Researcher: Which surface does this minibinder cover on its target, a DUF7143 domain-containing protein from Orbiliaceae?

The target sequence is MHIPTLLTALTLLPSSLSLSIPFISRRQSPCFIIGSTPLPAETLKIANDLASTVTCDVSVRPLQNIPDTISGGVKFSSINFENSDLLPLDFALTTFSTPSPPSSASLTLFTNRLNTYLSQEAAVRSIGGSLSIKAPKFFLAFQVARIKTSRGIAITDPGQTVEHLLEKVIKNAGRVSQVTKDEITRLAKDL

The starting binder is MTEAEKALYLELLFKAKDGNITPAQRKTLRRLRRIDFADDRATDRRRRAANGLPPADDDELEA

Structure prediction before any mutation:
């Protein structure tokens, strides 16, 4: 009589009530985060935001043994800068070109290309890998910003403006000619 | 580099991407790249000297 009453009262009510808290379900963990290296806060937020958009193909490992990432049918493996003998930023400049003005470029296509690169960068950081991907990644972000600006789509995040992303591209350009850097600088004004 | 050489550099870079580059054109692309990197090293040496800094070694400028 005494033992059954104490067991029932302590174990059932408090535990059940704490499980009923009505919060938004956590997003599914990103399939492309395969390592345990802590991510910078901005990288972690981007990875979490992409978790439901980007899918993985573990049978294809195009970069540093990372699964292929797919966004809107665009595969990182199909646009991988390491498949080229061009330097990373030269690859990006030639592969991710836009019309002049950039307003007629596909924002959907460029956003999906960027998503594959953002996911791969997060994956690379999670394993402590080489960050040569930053140059083409920032160039894709820069092209997205140019398309948006050319279309009159407001960019409210100061970190996502054409001018700010130009600085990021040049800072992360690595080993490329000044001619390539000067051309990208010209593109920042070709809106 | 001259403006004509810069324009040629970009033209050859796009040809290399498209697979339309001849061996002679690829040799020209490499030559123009070497000239551009040499110009950058000379400019950085003048800037450092003007600011009282020691010269950078070749590993910092070459890549």
């Amino acid at each position: 009589m005494h033992i059954p009453t104490l067991l029932t009262a302590l174990t059932l009510l408090p535990s059940s009530l704490s499980l009923s808290i009505p919060f938004i379900s956590r997003r599914q963990s990103p399939c492309f985060i395969i390592g345990s290296t802590p991510l910078p806060a901005e990288t972690l937020k981007i990875a979490n935001d992409l978790a439901s958009t980007v899918t993985c193909d573990v049978s294809v490992r195009p970069l540093q043994n990372i699964p292929d990432t797919i966004s809107g049918g665009v595969k990182f493996s199909s646009i991988n800068f390491e498949n080229s003998d061009l330097l990373p930023l030269d690859f990006a400049l030639t592969t991710f070109s836009t019309p002049s003005p950039p307003s007629s470029a596909s924002l959907t296509l460029f956003t999906n290309r960027l998503n594959t690169y953002l996911s791969q960068e997060a994956a690379v950081r999670s394993i402590g890998g080489s960050l040569s991907i930053k140059a083409p990644k920032f160039f894709l972000a820069f092209q997205v910003a140019r398309i948006k600006t050319s279309r009159g789509i407001a960019i409210t995040d100061p970190g996502q403006t054409v001018e700010h992303l130009l600085e990021k591209v040049i800072k992360n350009a690595g080993r490329v000619s000044q001619v390539t850097k000067d051309e990208i600088t010209r593109l920042a004004k070709d809106l | 580099m001259t403006e004509a050489e810069k324009a040629l550099y970009l033209e050859l870079l796009f040809k290399a991407k498209d697979g339309n580059i001849t061996p002679a054109q690829r040799k020209t692309l490499r030559r123009l790249r070497r000239i551009d990197f040499a110009d950058d090293r000379a400019t950085d040496r003048r800037r450092r000297a003007a600011n009282g800094l020691p010269p950078a070694d070749d590993d910092e400028l070459e890549a």

Modeller: It covers two stretches of loop and helix, target D85 to T95 and R175 to E183. The binder's first helix lies against target D90, T94 and V179, while its second reaches D85, D90 and V176 to Q178. All structures and outcomes here are predictions, with no binding measurements behind them. Each round mutates the template, meaning the best design so far.

Researcher: What does F14S do in the binder's first helix?

Modeller: Predicted affinity is much lower. F14 rests against target T94, and with serine the binder has no reliable placement. A small polar side chain probably cannot replace the ring's broad nonpolar surface.

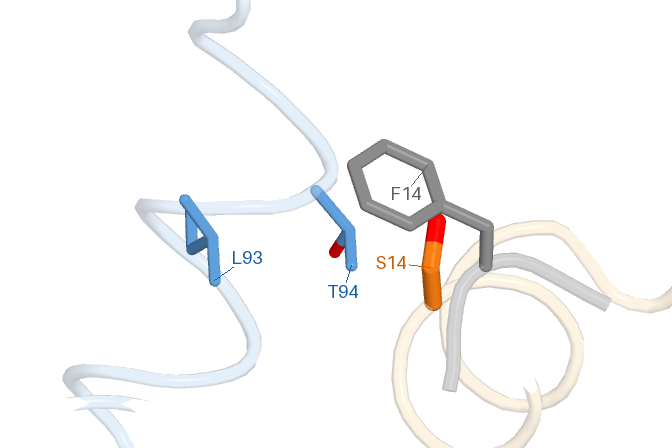
F14S overlaid on the template's pose, with the old side chain gray, the new one orange, and target L93 and T94 blue. Here and below, any dashes link polar atoms that lie close in one sampled model; the text follows the consensus of the predictions, so the two can differ.

Researcher: And L13R, next door?

Modeller: It also lowers predicted affinity sharply. L13 lies against target D90 and T94, while the arginine variant cannot be positioned with confidence. Arginine might seem a partner for D90, but its length and charge may be hard to accommodate here.

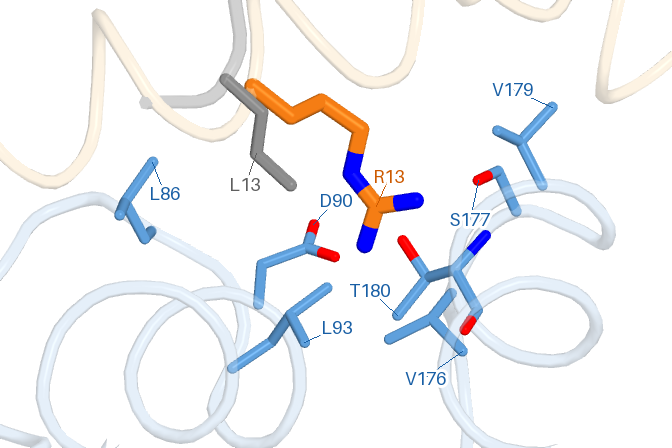
L13R overlaid on the template's pose, near target L86, D90, L93 and V179.

Researcher: What about L13I?

Modeller: Predicted affinity is higher, and this becomes the template. Isoleucine keeps the contacts with target D90 and T94 and adds L86. It branches closer to the backbone than leucine, a shape that seems to fit this patch better.

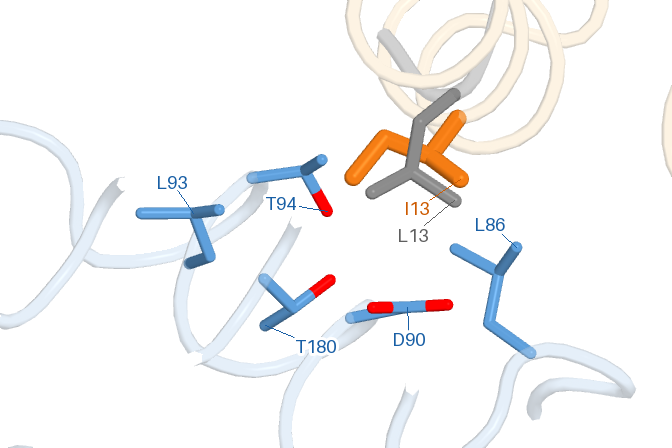
L13I with target L86, D90, L93, T94 and T180.

Researcher: How does F14T fare?

Modeller: Predicted affinity falls a long way, so F14 stays. Without the ring against target T94, no dependable binding arrangement emerges. Threonine has a methyl group that serine lacks, but apparently still offers too little surface.

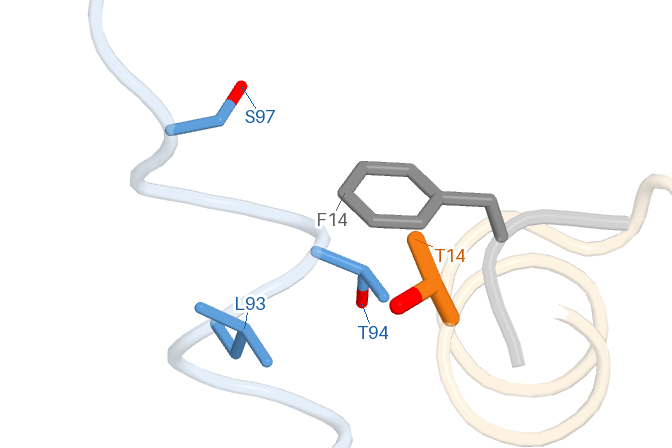
F14T overlaid on the template's pose, beside target L93, T94 and S97.

Researcher: What happens with K6W+D36S, one mutation in each helix?

Modeller: The pair gives much lower predicted affinity. In the template, K6 leans on target V179, while D36 contacts target S177 and Q178 and hydrogen-bonds to the Q178 backbone. The variant's placement is uncertain. Tryptophan's bulk, serine's shorter reach or both could be responsible.

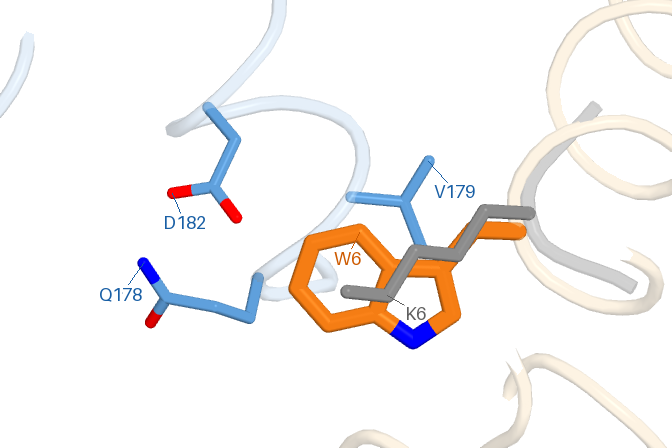
K6W with target Q178, V179 and D182.

Researcher: And D39E+D40S, in the second helix?

Modeller: Predicted affinity is much higher, and both mutations join I13 in the template. The contacts do not explain it: binder position 39 has no consistent partner before or after, and position 40 only grazes target Q178 either way. Removing a negative charge may help, but neither mutation can take the credit alone.

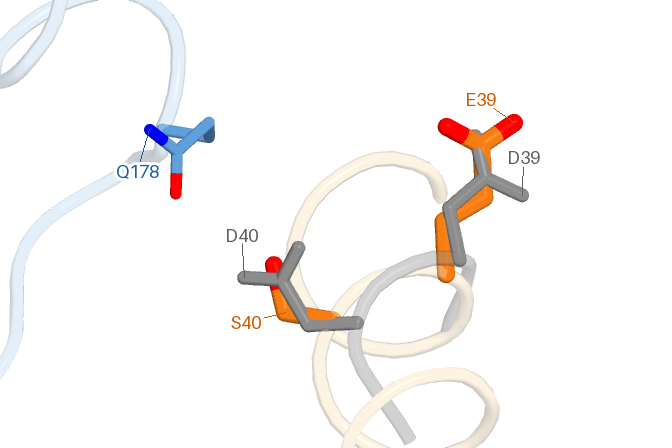
D39E+D40S with target Q178.

Researcher: What comes of Y9N+F37M?

Modeller: A large drop in predicted affinity. The template's Y9 hydrogen-bonds to target D90 and lies against D90, S177 and V179, whereas asparagine keeps only V179. At binder position 37, methionine retains phenylalanine's contacts with target R175, V176 and S177 and adds L87.

Elsewhere, binder D36 gains a hydrogen bond to target S177, but binder M1 loses target V179 and binder I13 loses target L86 and T94. Removing the tyrosine may loosen the first helix, though the two mutations' effects cannot be separated.

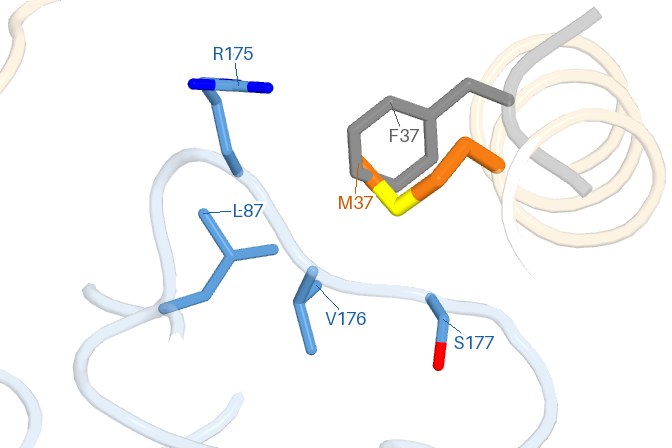
F37M with target L87, R175, V176 and S177.

Researcher: How about L29G, in the second helix?

Modeller: Predicted affinity is far below the template's. L29 only brushes target L86, and glycine makes no lasting contact, yet binder F37 also loses target V176 and S177. Glycine tends to destabilize helices, which could explain an effect two turns away.

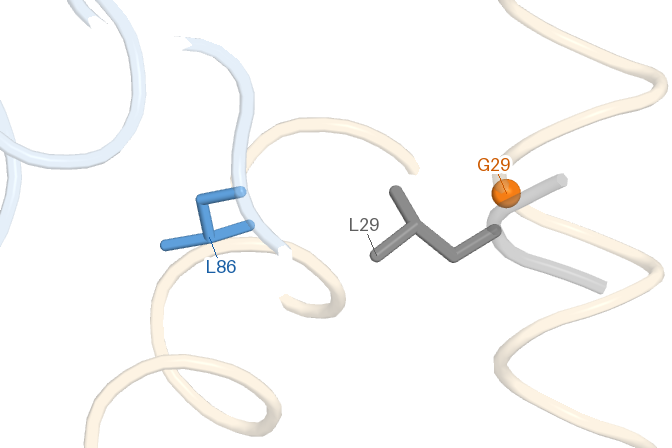
L29G with target L86.

Researcher: What does I13Y give?

Modeller: Much lower predicted affinity. Isoleucine fits against target L86, D90 and T94, but tyrosine leaves the binder without a convincing pose. Like arginine, it is probably too large and too polar at its tip for this spot.

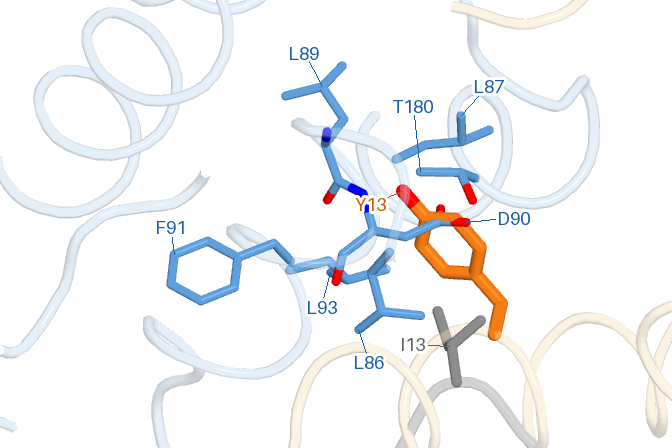
I13Y overlaid on the template's pose, near target L86, L87, D90 and L93.

Researcher: And F37E?

Modeller: Predicted affinity is essentially unchanged, and the template keeps F37. Glutamate gives up the ring's packing against target R175, V176 and S177 and forms a salt bridge with R175. The charge pairing appears to make up for the lost packing.

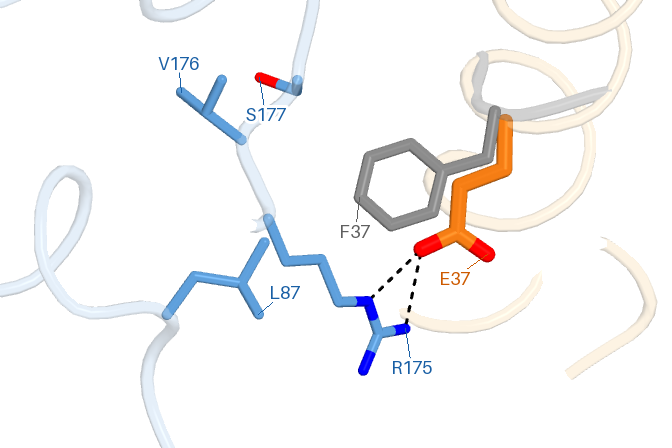
F37E with target L87, R175, V176 and S177.

Researcher: Back in the first helix, what does K6M do?

Modeller: It lowers predicted affinity greatly. Lysine contacts target V179, and with methionine no trustworthy pose appears. That contact does not explain the loss, since methionine should suit a valine neighbour. Lysine's charge may matter on this rather acidic surface.

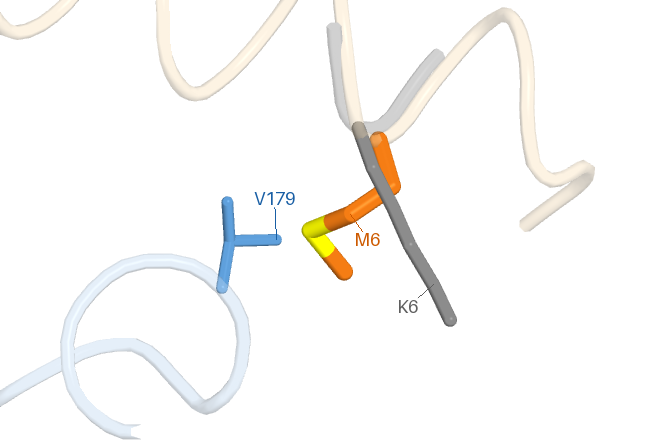
K6M overlaid on the template's pose, beside target V179.

Researcher: How does the round with I13A+K17A go?

Modeller: Predicted affinity ends up much lower. I13 sits against target L86, D90 and T94, and K17 against target T94 and T95, while the alanines merely skim that surface. Methyl groups are presumably too short to pack there, although each mutation's share is unknown.

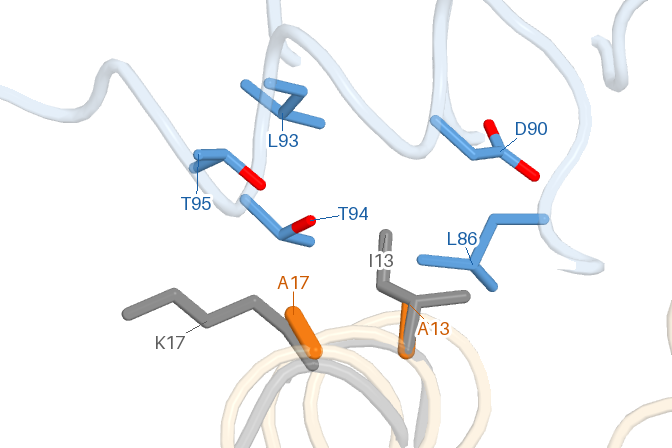
I13A+K17A with target L86, D90, L93, T94 and T95.

Researcher: What about F37Y?

Modeller: Predicted affinity drops steeply. Tyrosine keeps the contact with target R175 but loses V176 and S177. Its added hydroxyl may displace the ring, without the compensating salt bridge that glutamate makes.

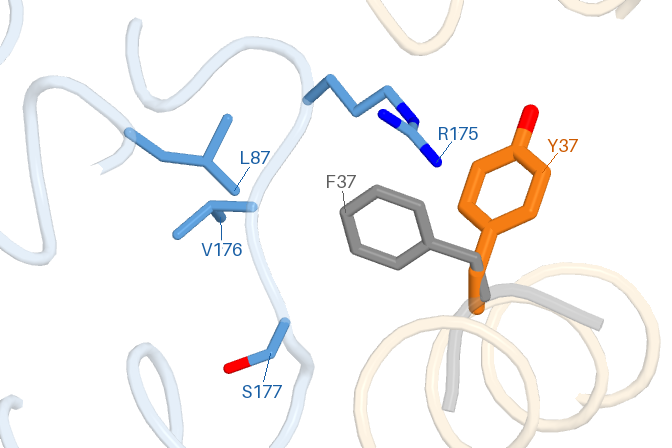
F37Y with target L87, R175, V176 and S177.

Researcher: And F14V?

Modeller: Here too, predicted affinity is much lower. Valine replaces the ring that covers target T94, and the binder's position becomes uncertain. Alongside serine and threonine, this suggests that the site needs size or aromatic shape, beyond nonpolar character alone.

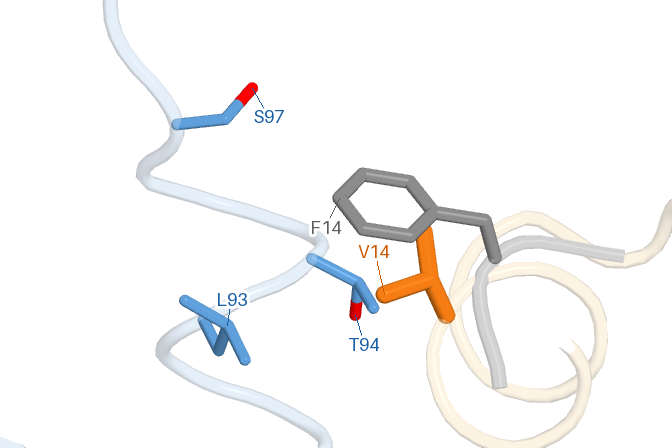
F14V overlaid on the template's pose, beside target L93, T94 and S97.

Researcher: How does F37V compare?

Modeller: Its predicted affinity is higher, so V37 enters the template. Valine keeps target V176 and S177 while letting go of R175. Binder D36 gains a backbone-to-backbone hydrogen bond with target Q178, and binder R33 gains a hydrogen bond to the backbone of target D85.

The compact side chain may let the helix settle closer. That apparently outweighs R33 approaching the similarly charged target R175, and binder M1 losing target V179.

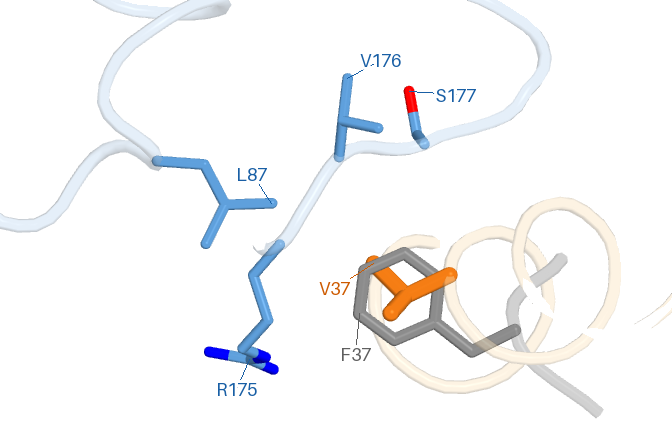
F37V with target L87, R175, V176 and S177.

Researcher: What follows from D36L+S40L?

Modeller: Predicted affinity is far lower, and the template stands. D36 now hydrogen-bonds to the backbone of target Q178 and V179, and S40 to target K181 and the V176 backbone. Both also touch target S177 and Q178. The leucines make none of those hydrogen bonds, with L36 touching only target S177 and L40 only target R175.

The binder shifts: its F14 picks up target L93 and its R33 moves away from target R175, but Y9 loses target S177 and R26 loses its salt bridge to target D85. Leucine side chains cannot hydrogen-bond, so the pair probably suits this polar patch poorly.

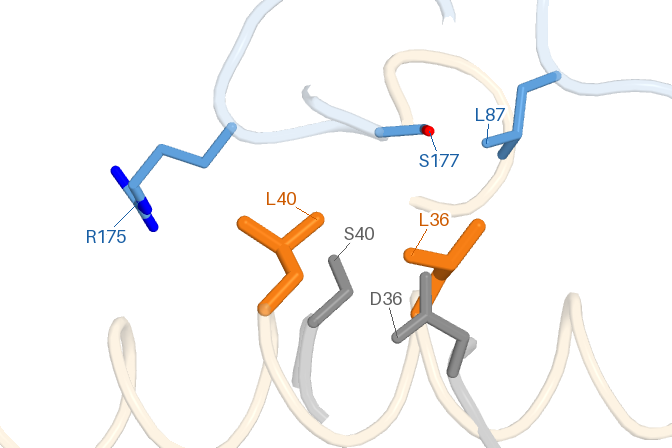
D36L+S40L with the template overlaid on the new pose, near target L87, R175 and S177.

Researcher: Which design ranks highest overall?

Modeller: The one carrying L13I+F37V+D39E+D40S, with a confidently modelled interface and much higher predicted affinity than the start.

Its sequence is MTEAEKALYLELIFKAKDGNITPAQRKTLRRLRRIDVAESRATDRRRRAANGLPPADDDELEA

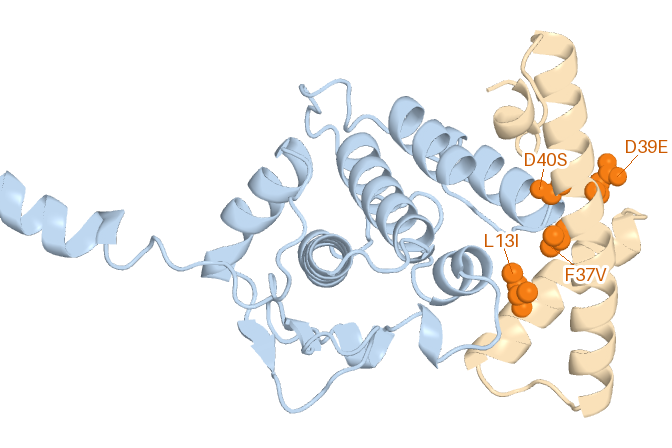
The final complex, with the target pale blue, the binder pale orange, and the side chains of L13I+F37V+D39E+D40S as orange spheres.

Researcher: So what does this target want from a binder?

Modeller: Along the binder's first helix, the predictions favor closely fitted packing: isoleucine at 13 against target L86, D90 and T94, a phenylalanine ring at 14 over T94, and lysine at 6 beside target V179. Binder Y9 and K17 also look worth keeping, though they change only in paired mutations.

Along the second helix, they favor compact valine at 37 against target V176 and S177, with short hydrogen-bonding side chains at 36 and 40 facing the target's backbone. E39 comes along with S40, its own contribution unknown. Salt bridges from binder R26 to target D85 and from binder D44 to target K181 complement these contacts.

The predictions disfavor arginine or tyrosine at binder position 13, small residues at 14, methionine at 6, glycine at 29 and tyrosine at 37, as well as alanines together at 13 and 17 or leucines together at 36 and 40.